# A nanobody against an SHSP domain from the TACK group

The target is an SHSP domain-containing protein from the TACK group.

Target sequence: MVDQIKLSMDIPGVEKKNLELKVSEKTVIVRASAVIGKRNVHYYRRIDLPVEIDPDSVKARLTAGVLEITARIKPRGFREVTVE

Starting nanobody, numbered sequentially along the chain: QVQLVESGGGSVQAGGSLRLSCAASGYTSSIAAMGWFRQAPGKEREGVAALRTRDGSTYYADSVKGRFTVSLDNAKNTVYLQMNSLKPEDTALYYCAASRVWIEDYFPFSQWEYWGQGTQVTVSA

The predicted pose of the binder on its target:
């Protein structure tokens, strides 16, 4: 779909309760942790997006260790303005 | 914690072919994408081709589409770049790259987390 951006990350071992996802128009930040034995392992990734997105449109799903993120791309270009 | 080693570079006459290899080692189970970049003298590093490791989806720069093929051998953790119909403009240092992130239909430089040292490809007229 031309009006959406899709990205995915493999984050095996991470449960939803230990996953924090923050977004802006240009950036996705993923913070996550997993418990392996008694050890807490932390992950951090900042992803600079190639296009601006609408942050309110972001949807995220974590399934079988894969984080899938979709977002609408902000419209670009000129708008026609009505003269009153 | 991921190491990438390229091989297969060399010199070839225009119209010829080369096959580049990139072996990945270390913690490779989290790698979602592998790809190739190149940098010609005096130019910025540019994306050439990429592959999503989970399903084999590919991306190619317009300048190489139809001539280059990226592929993956999961058993060897090795990505290949088959370069056919080579042109002098393809002369560059070719880098293997890997990422834990796959971005559909885009090839942003900042996405790529792990880099090889590069292998030289020289195409003579």
């Amino acid at each position: 779909m031309v009006d959406q951006i899709k990205l995915s990350m493999d984050i095996p071992g991470v449960e939803k309760k230990n996953l924090e996802l923050k977004v802006s128009e240009k950036t996705v930040i993923v913070r996550a942790s997993a418990v392996i034995g008694k050890r807490n392992v932390h992950y951090y990734r900042r992803i600079d997006l190639p296009v601006e997105i609408d942050p309110d449109s972001v949807k995220a799903r974590l399934t079988a260790g894969v984080l899938e993120i979709t977002a609408r791309i902000k419209p670009r270009g000129f708008r026609e303005v009505t003269v009153e | 914690q991921v190491q990438l080693v390229e091989s297969g570079g060399g010199s070839v006459q225009a119209g010829g072919s080369l096959r580049l290899s990139c072996a990945a080692s270390g913690y490779t189970s989290s790698i979602a994408a592998m790809g190739w970049f190149r940098q010609a003298p005096g130019k910025e590093r540019e994306g050439v081709a990429a592959l999503r490791t989970r399903d084999g989806s590919t991306y190619y720069a317009d300048s190489v589409k139809g001539r280059f093929t990226v592929s993956l051998d999961n058993a060897k953790n090795t990505v290949y770049l088959q370069m056919n119909s080579l042109k002098p403009e393809d002369t560059a240092l070719y880098y293997c790259a890997a990422s834990r992130v796959w971005i559909e239909d885009y090839f942003p430089f900042s996405q790529w987390e792990y880099w090889g040292q590069g292998t030289q490809v020289t195409v003579s007229a």

All structures here are computer models, and the effects on binding are predicted from them rather than measured.

## CDR3 and the target's Ile5, Leu7 and Pro50

Step 1 makes Y106L and E113D in the starting nanobody, our first reference. In CDR3, Tyr106 rests on the target's Ile5, Pro50 and Val51, while Glu113 forms a salt bridge with target Arg45. The result is a predicted loss. Asp113 keeps the bridge, but Leu106 reaches only Pro50, and neighboring contacts fall away. Thinner coverage of this hydrophobic patch may be the cost.

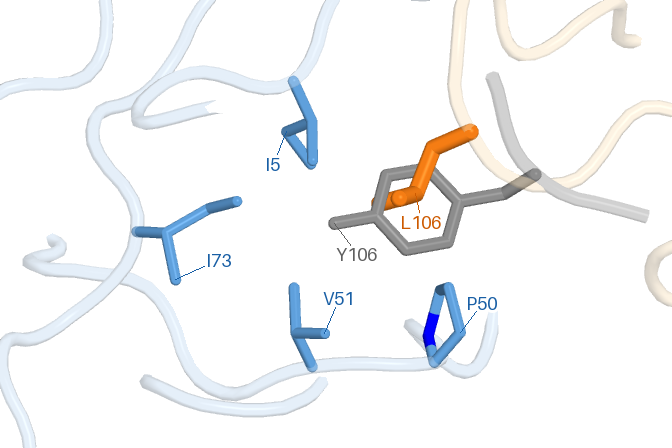
Y106L beside target Ile5, Pro50 and Val51, with the old side chain gray, the new one orange and target residues blue. The close-ups each come from a single predicted structure, whose polar contacts are dashed; the description keeps to bonds found in a majority of the models.

Step 2 tries R54D and I103R. CDR2's Arg54 leans on target Val66, and CDR3's Ile103 on target Ile5 and Leu7. Predicted binding is far weaker, with no reliable pose. A charge among those nonpolar strand residues is plausibly costly, though the charge reversal at 54 could contribute.

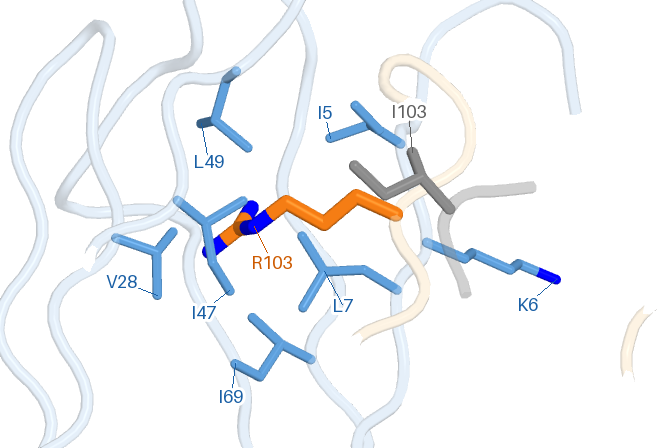
I103R, overlaid on the reference pose, near target Ile5 and Leu7.

Step 3 combines S29T, W102R, I103P and S110Q. Beside Ile103, Trp102 makes a backbone-to-backbone hydrogen bond with target Ser8. Ser110 grazes target Asp48, and Ser29 has no steady partner. The set is expected to reduce affinity sharply, and the model cannot place the binder with confidence. Proline lacks an amide hydrogen and restricts the backbone, so it may disrupt the pairing with the target's strand.

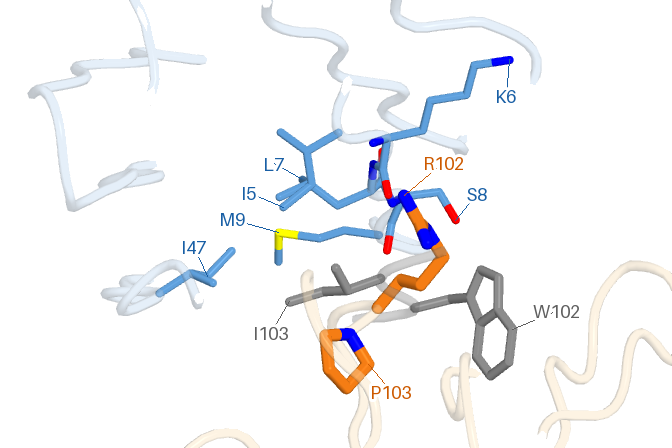
W102R and I103P, overlaid on the reference pose, along target Ile5 to Met9.

In step 4 the changes are T28I, I103F, E104D and P108G. Ile103 lies on the target's Ile5 and Leu7, Glu104 pairs backbones with its Lys6, and Pro108 touches its Pro50; Thr28 makes no lasting contact. A large predicted loss follows. With no dependable pose, the cause cannot be traced to any one change.

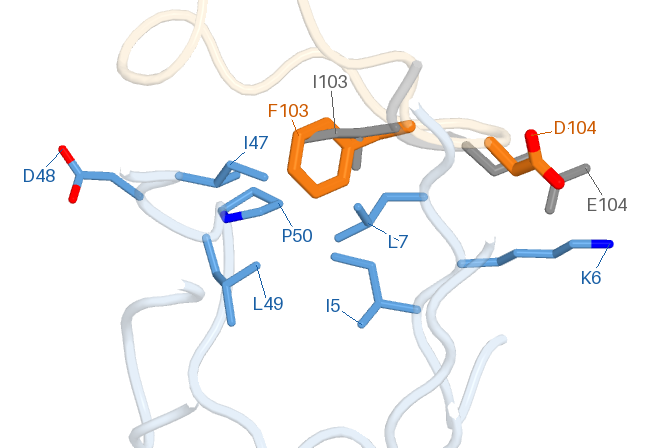
I103F and E104D near target Ile5, Lys6 and Leu7.

Step 5 brings S29D, Y106F, P108Y and Q111P. Binder Tyr106 and Pro108 share the target's Pro50, while Ser29 and Gln111 have no regular partners. Predicted binding is weaker. Phe106 keeps tyrosine's contacts and adds target Val2 and Ile73, but Tyr108 finds no steady contact and binder Glu113 stops packing on target Arg45. Wider coverage at 106 apparently cannot offset the rest.

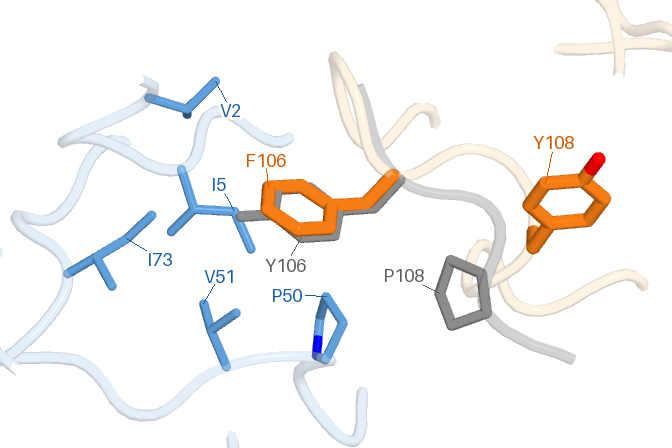
Y106F and P108Y with target Val2, Ile5, Pro50, Val51 and Ile73.

Step 6 pairs I103Y with S110F, replacing the isoleucine on target Ile5 and Leu7 and the serine that skims target Asp48. Affinity is expected to fall steeply. No convincing pose emerges, perhaps because tyrosine's bulk and hydroxyl suit the isoleucine's site poorly, although Phe110 is not tested separately.

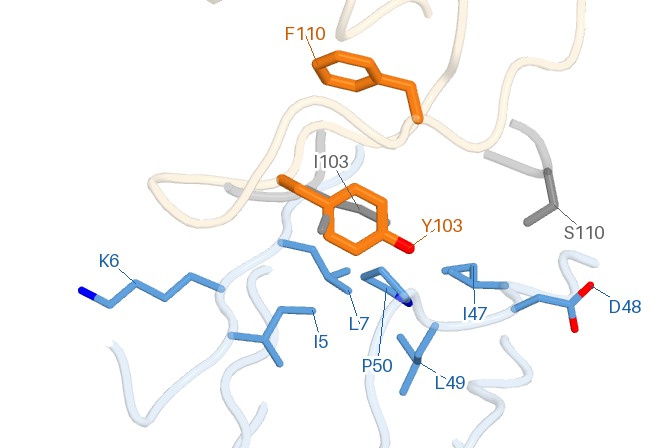
I103Y and S110F near target Ile5, Leu7 and Asp48.

## CDR1 at Asp10, and CDR3 along the strands

Step 7 makes S30H and A32S in CDR1, where Ser30 only brushes target Asp10 and Ala32 has no steady contact. This is a predicted gain, and the pair becomes part of the reference. His30 packs against target Pro12 and Tyr43, hydrogen-bonding to the latter. Ser32 hydrogen-bonds to both the backbone and side chain of Asp10. Either change could help anchor a previously loose loop.

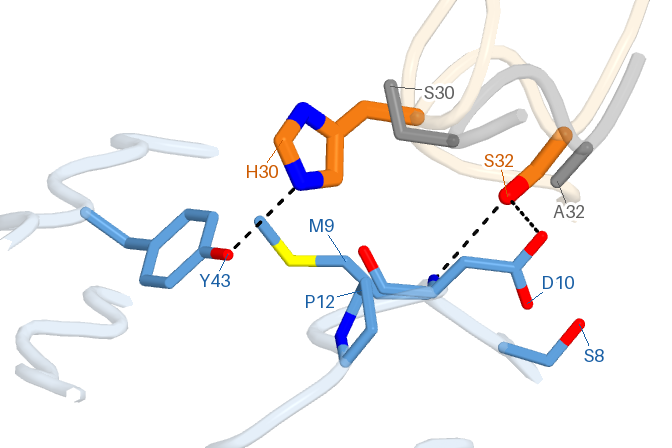
S30H and A32S with target Asp10, Pro12 and Tyr43.

Step 8 introduces V101H, Y106D, P108T and Q111L. Val101 nestles against the target's Leu7, Met9 and Ile47, Tyr106 and Pro108 cover its Pro50 patch, and Gln111 has a backbone hydrogen bond to its Arg45. The predicted loss is large, leaving no trustworthy pose. Putting polar groups on both hydrophobic surfaces is a likely cause.

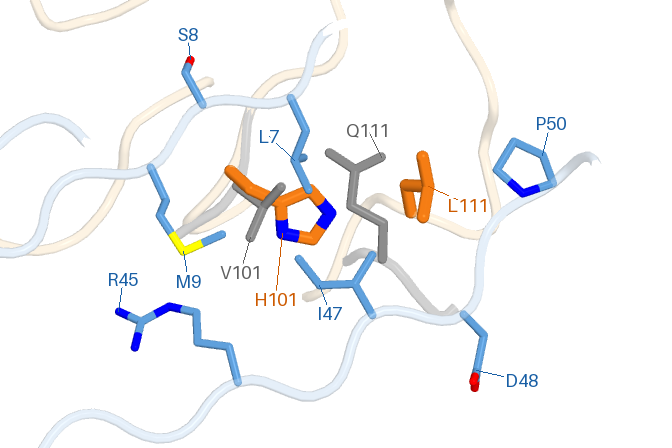
V101H and Q111L near target Leu7, Met9, Arg45 and Ile47.

Step 9 changes only that valine on target Leu7, Met9 and Ile47, with V101W. Predicted binding weakens. Trp101 keeps those partners and also reaches target Val28, Val30, Arg45 and Ile69. More contact is not necessarily a better fit: the large ring may crowd a site that suits a compact side chain.

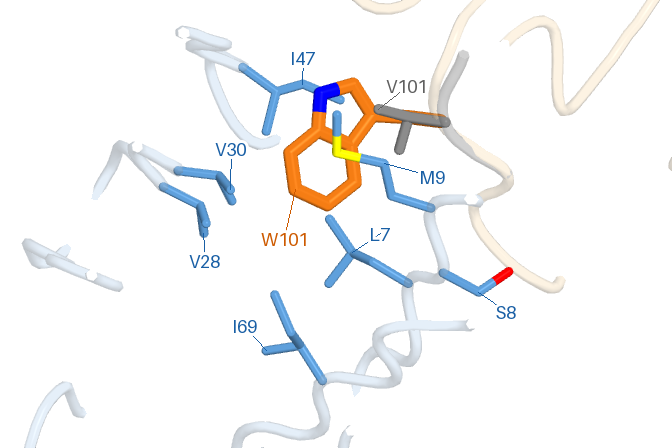
V101W among target Leu7, Met9, Val28, Val30, Ile47 and Ile69.

Step 10 tests S32Q and Y106Q. Ser32 holds target Asp10, and Tyr106 spans target Ile5, Pro50 and Val51. The pair is expected to reduce affinity greatly, and no pose is well supported. Glutamine may be too long at 32, and it offers no flat ring at 106.

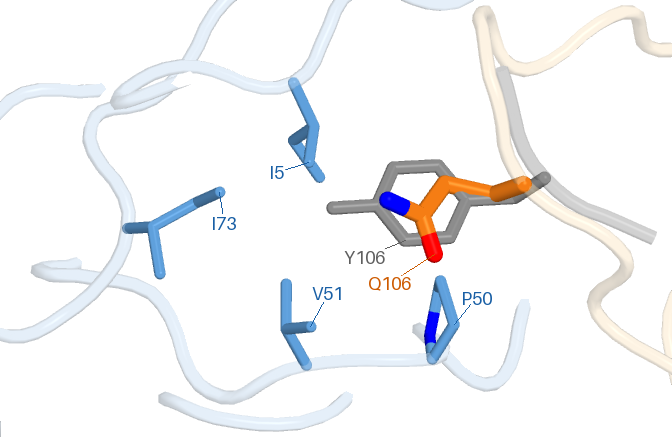
Y106Q beside target Ile5, Pro50 and Val51.

## The Asp48 to Val51 edge

Step 11 makes R52Q and S110Y. CDR2's Arg52 hydrogen-bonds to target Ser8, while Ser110 lightly touches target Arg45 and Asp48. Predicted binding is about unchanged, so the reference stays. Gln52 preserves the bond and Tyr110 packs on Asp48, but binder Ser32 loses its bond to the side chain of target Asp10, and Pro108 leaves target Pro50. The differences may simply cancel.

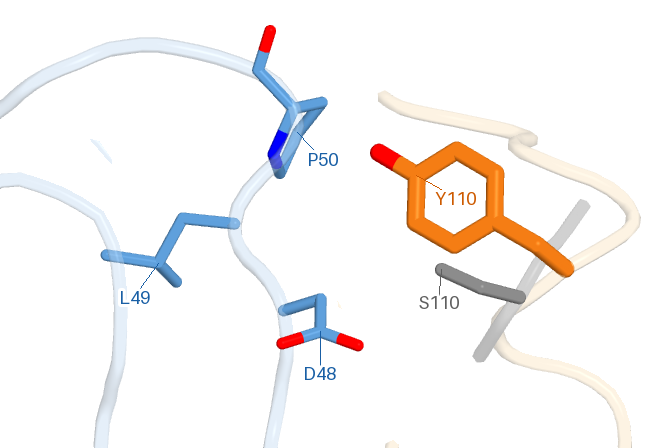
S110Y beside target Asp48, Leu49 and Pro50.

Step 12 applies Y106H and P108G to the tyrosine on target Ile5, Pro50 and Val51 and the proline on Pro50. Together they are expected to enhance affinity, and both are kept. His106 retains Ile5 and Pro50, while Gly108 hardly reaches the target. Binder Ser110 now packs on target Asp48 and hydrogen-bonds to its backbone, and Arg100 replaces Glu113 in packing on target Arg45. A smaller ring and a more flexible backbone may let the loop settle differently.

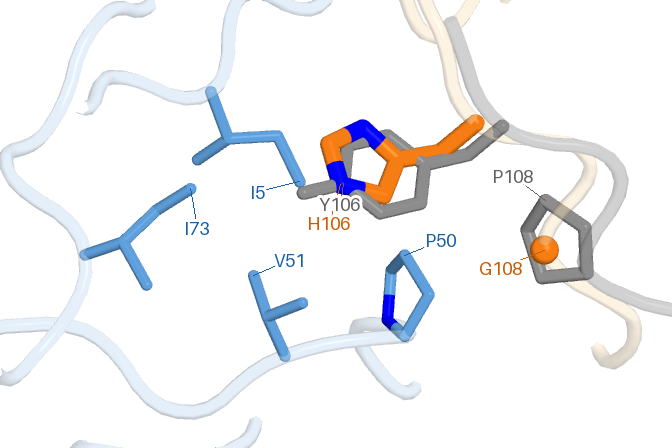
Y106H and P108G near target Ile5, Pro50 and Val51.

Step 13 combines I103F and S110Q. Ile103 still sits on target Ile5 and Leu7, and Ser110 has its new hold on target Asp48. The outcome is a predicted loss. Phe103 adds target Ile47, Leu49 and Pro50, but Gln110 trades Asp48 for Pro50, and binder Phe107 takes over the patch from His106. The loop seems to rearrange at the expense of useful contacts.

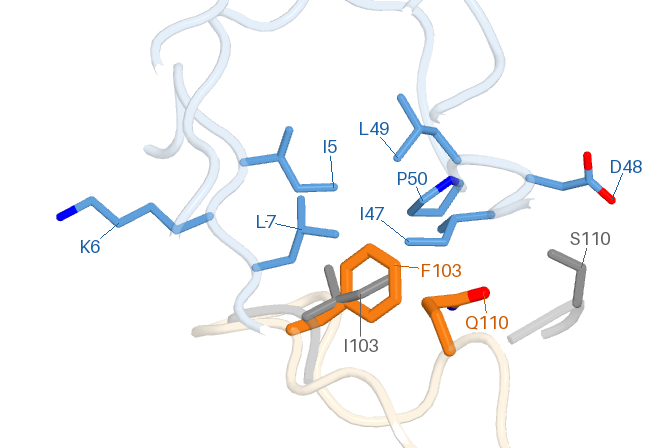
I103F and S110Q with target Ile5, Leu7 and Ile47 to Pro50.

Step 14 tries S32G and I103L. In this reference, Ser32 only skims target Met9 and Asp10, while Ile103 keeps its usual partners. Predicted binding comes out weaker. Gly32 makes no steady contact, whereas Leu103 holds target Ile5 and Leu7 and adds Pro50. The contacts do little to explain this; serine's hydroxyl or isoleucine's strand-favoring shape may be missed.

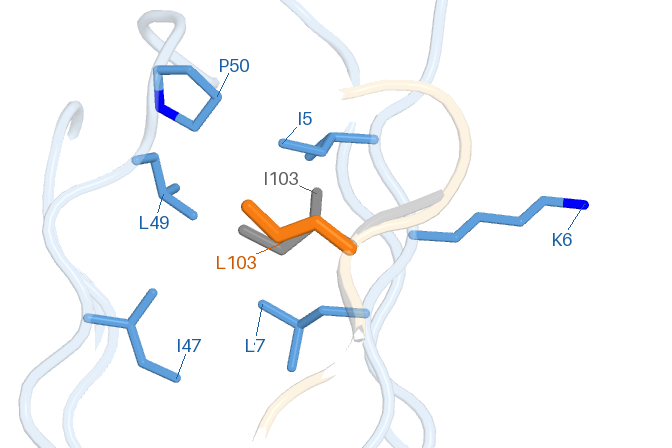
I103L near target Ile5, Leu7 and Pro50.

## Around the target's Tyr43, Arg45 and Asp48

Step 15 makes S29L, H30S, R100W and E104W. Ser29 has no stable partner, His30 touches target Pro12, Arg100 presses against the like-charged target Arg45, and Glu104 pairs with target Lys6. The set gives a predicted gain and is carried forward. Trp100 packs on Arg45 without the repulsion. Trp104 keeps the backbone bond and spreads over target Lys6, Leu7 and Ser8. Since Ser30 makes only glancing contacts and Leu29 no steady ones, the tryptophans are the likelier contributors, though neither is tested alone.

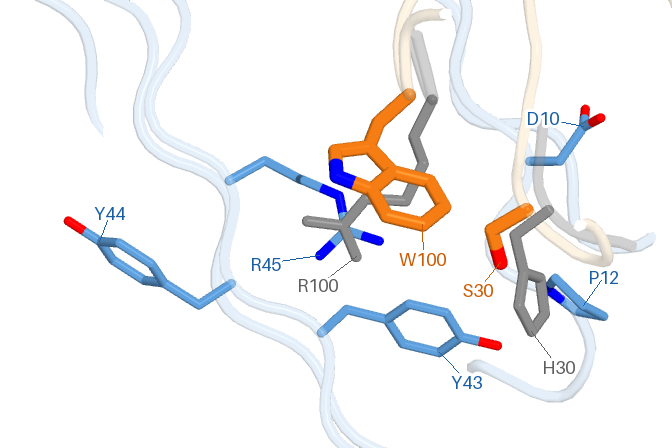
R100W and H30S near target Asp10, Pro12, Tyr43 and Arg45.

Step 16 pairs S30Y with R54S. Ser30 hovers near target Pro12 and Tyr43, while Arg54 packs on target Val66 and now forms a salt bridge with Asp10. There is no clear predicted difference, and neither change is kept. Tyr30 packs on target Pro12, Val41 and Tyr43 and hydrogen-bonds to Tyr43, and binder Arg52 gains a bridge to target Glu68. These may just compensate for Ser54, which scarcely reaches Asp10.

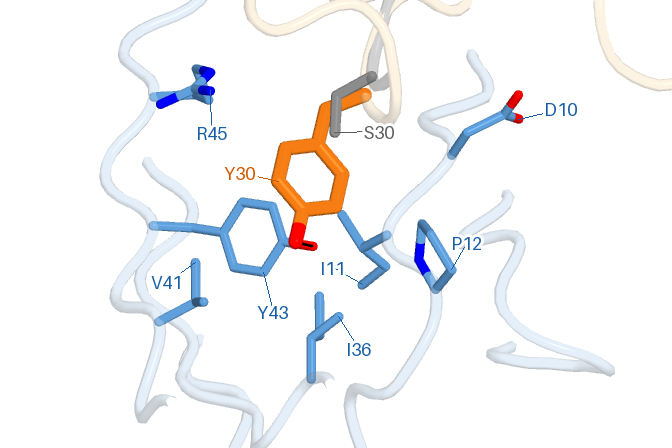
S30Y near target Pro12, Val41 and Tyr43.

Step 17 makes S32R and I103A. Ser32 hydrogen-bonds to the backbone of target Asp10, and Ile103 covers target Ile5, Leu7 and Pro50. Predicted binding is much weaker, and the pose is unresolved. Alanine probably leaves a hydrophobic gap, while arginine may be too bulky for serine's place despite the nearby acid.

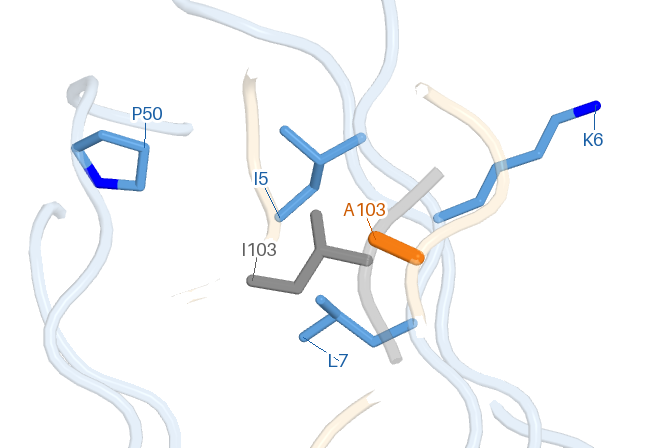
I103A beside target Ile5, Leu7 and Pro50.

Step 18 combines S32A, W100R, I103F and H106Y. Ser32 bonds to the target's Asp10, Trp100 lies on its Arg45, and Ile103 and His106 share its Ile5 and Pro50. This brings a large predicted loss. Ala32 loses the hydrogen bond, Phe103 slips off Ile5, and binder Val101 leaves target Met9. Arg100 bonds to the backbone of target Tyr44 but again puts positive charge beside Arg45. These costs appear to outweigh Tyr106 reaching target Val51 and binder Glu113 bridging to Arg45.

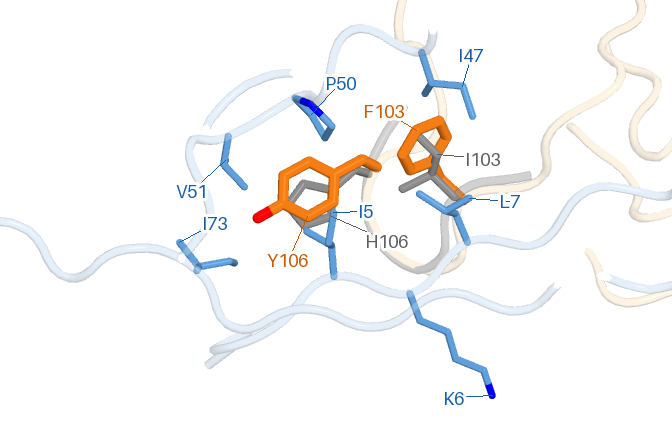
I103F and H106Y near target Ile5, Leu7, Pro50 and Val51.

Step 19 makes the single change S110R, where the serine packs on target Asp48 and hydrogen-bonds to its backbone. It is expected to enhance affinity and is kept. Arg110 maintains the packing and swaps the hydrogen bond for a salt bridge with Asp48, so charge complementarity is the likely benefit.

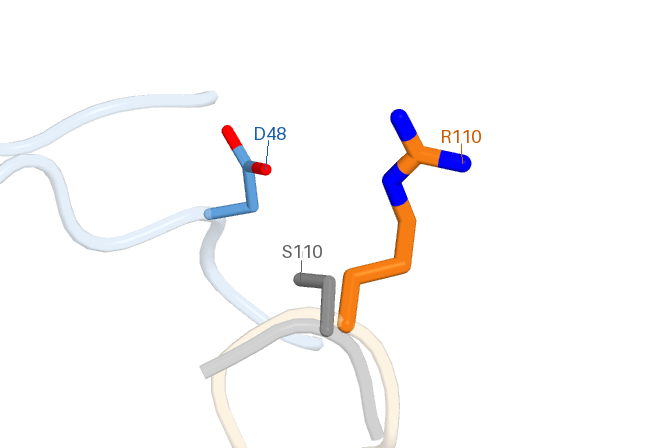
S110R beside target Asp48.

## What this target wants

The best design is the one from step 19, carrying S29L, A32S, R100W, E104W, Y106H, P108G and S110R. Its interface is modelled with confidence, and its predicted binding is far stronger than the starting nanobody's.

Final sequence: QVQLVESGGGSVQAGGSLRLSCAASGYTLSISAMGWFRQAPGKEREGVAALRTRDGSTYYADSVKGRFTVSLDNAKNTVYLQMNSLKPEDTALYYCAASWVWIWDHFGFRQWEYWGQGTQVTVSA

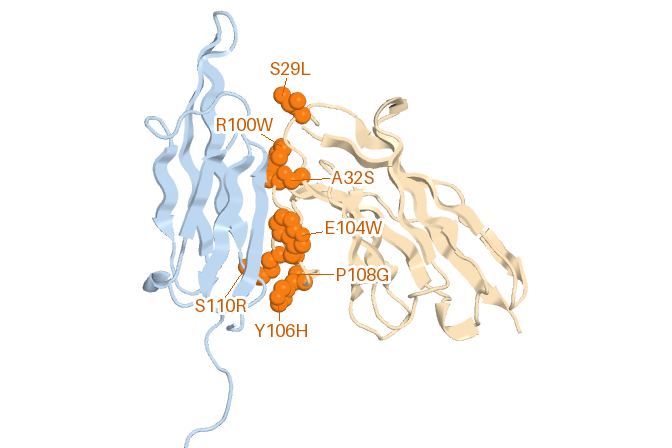
The final complex, with the target pale blue, the binder pale orange and side chains that differ from the start as orange spheres.

The predictions favor a CDR3 that pairs with the target's strand, through backbone bonds from binder positions 102 and 104 to Ser8 and Lys6. Compact, branched hydrophobic side chains suit the positions alongside: Val101 on target Leu7, Met9 and Ile47, and Ile103 on target Ile5, Leu7 and Pro50. Every variant replacing either fares worse, although 103 is never changed alone.

Around that core, the models favor tryptophan at binder position 100 against Arg45 and at 104 over the strand, plus histidine at 106 on Ile5 and Pro50, accompanied by Gly108. These preferences come from combined changes. The clearest individual benefit is Arg110 opposite target Asp48. At target Asp10, they favor a small hydrogen-bonding serine at binder position 32, with Arg54 supplying a salt bridge and Arg52 bonding to nearby target Ser8.

The predictions argue against bulk, charge or proline in the hydrophobic core, long side chains at 32, and positive charge facing the target's Arg45.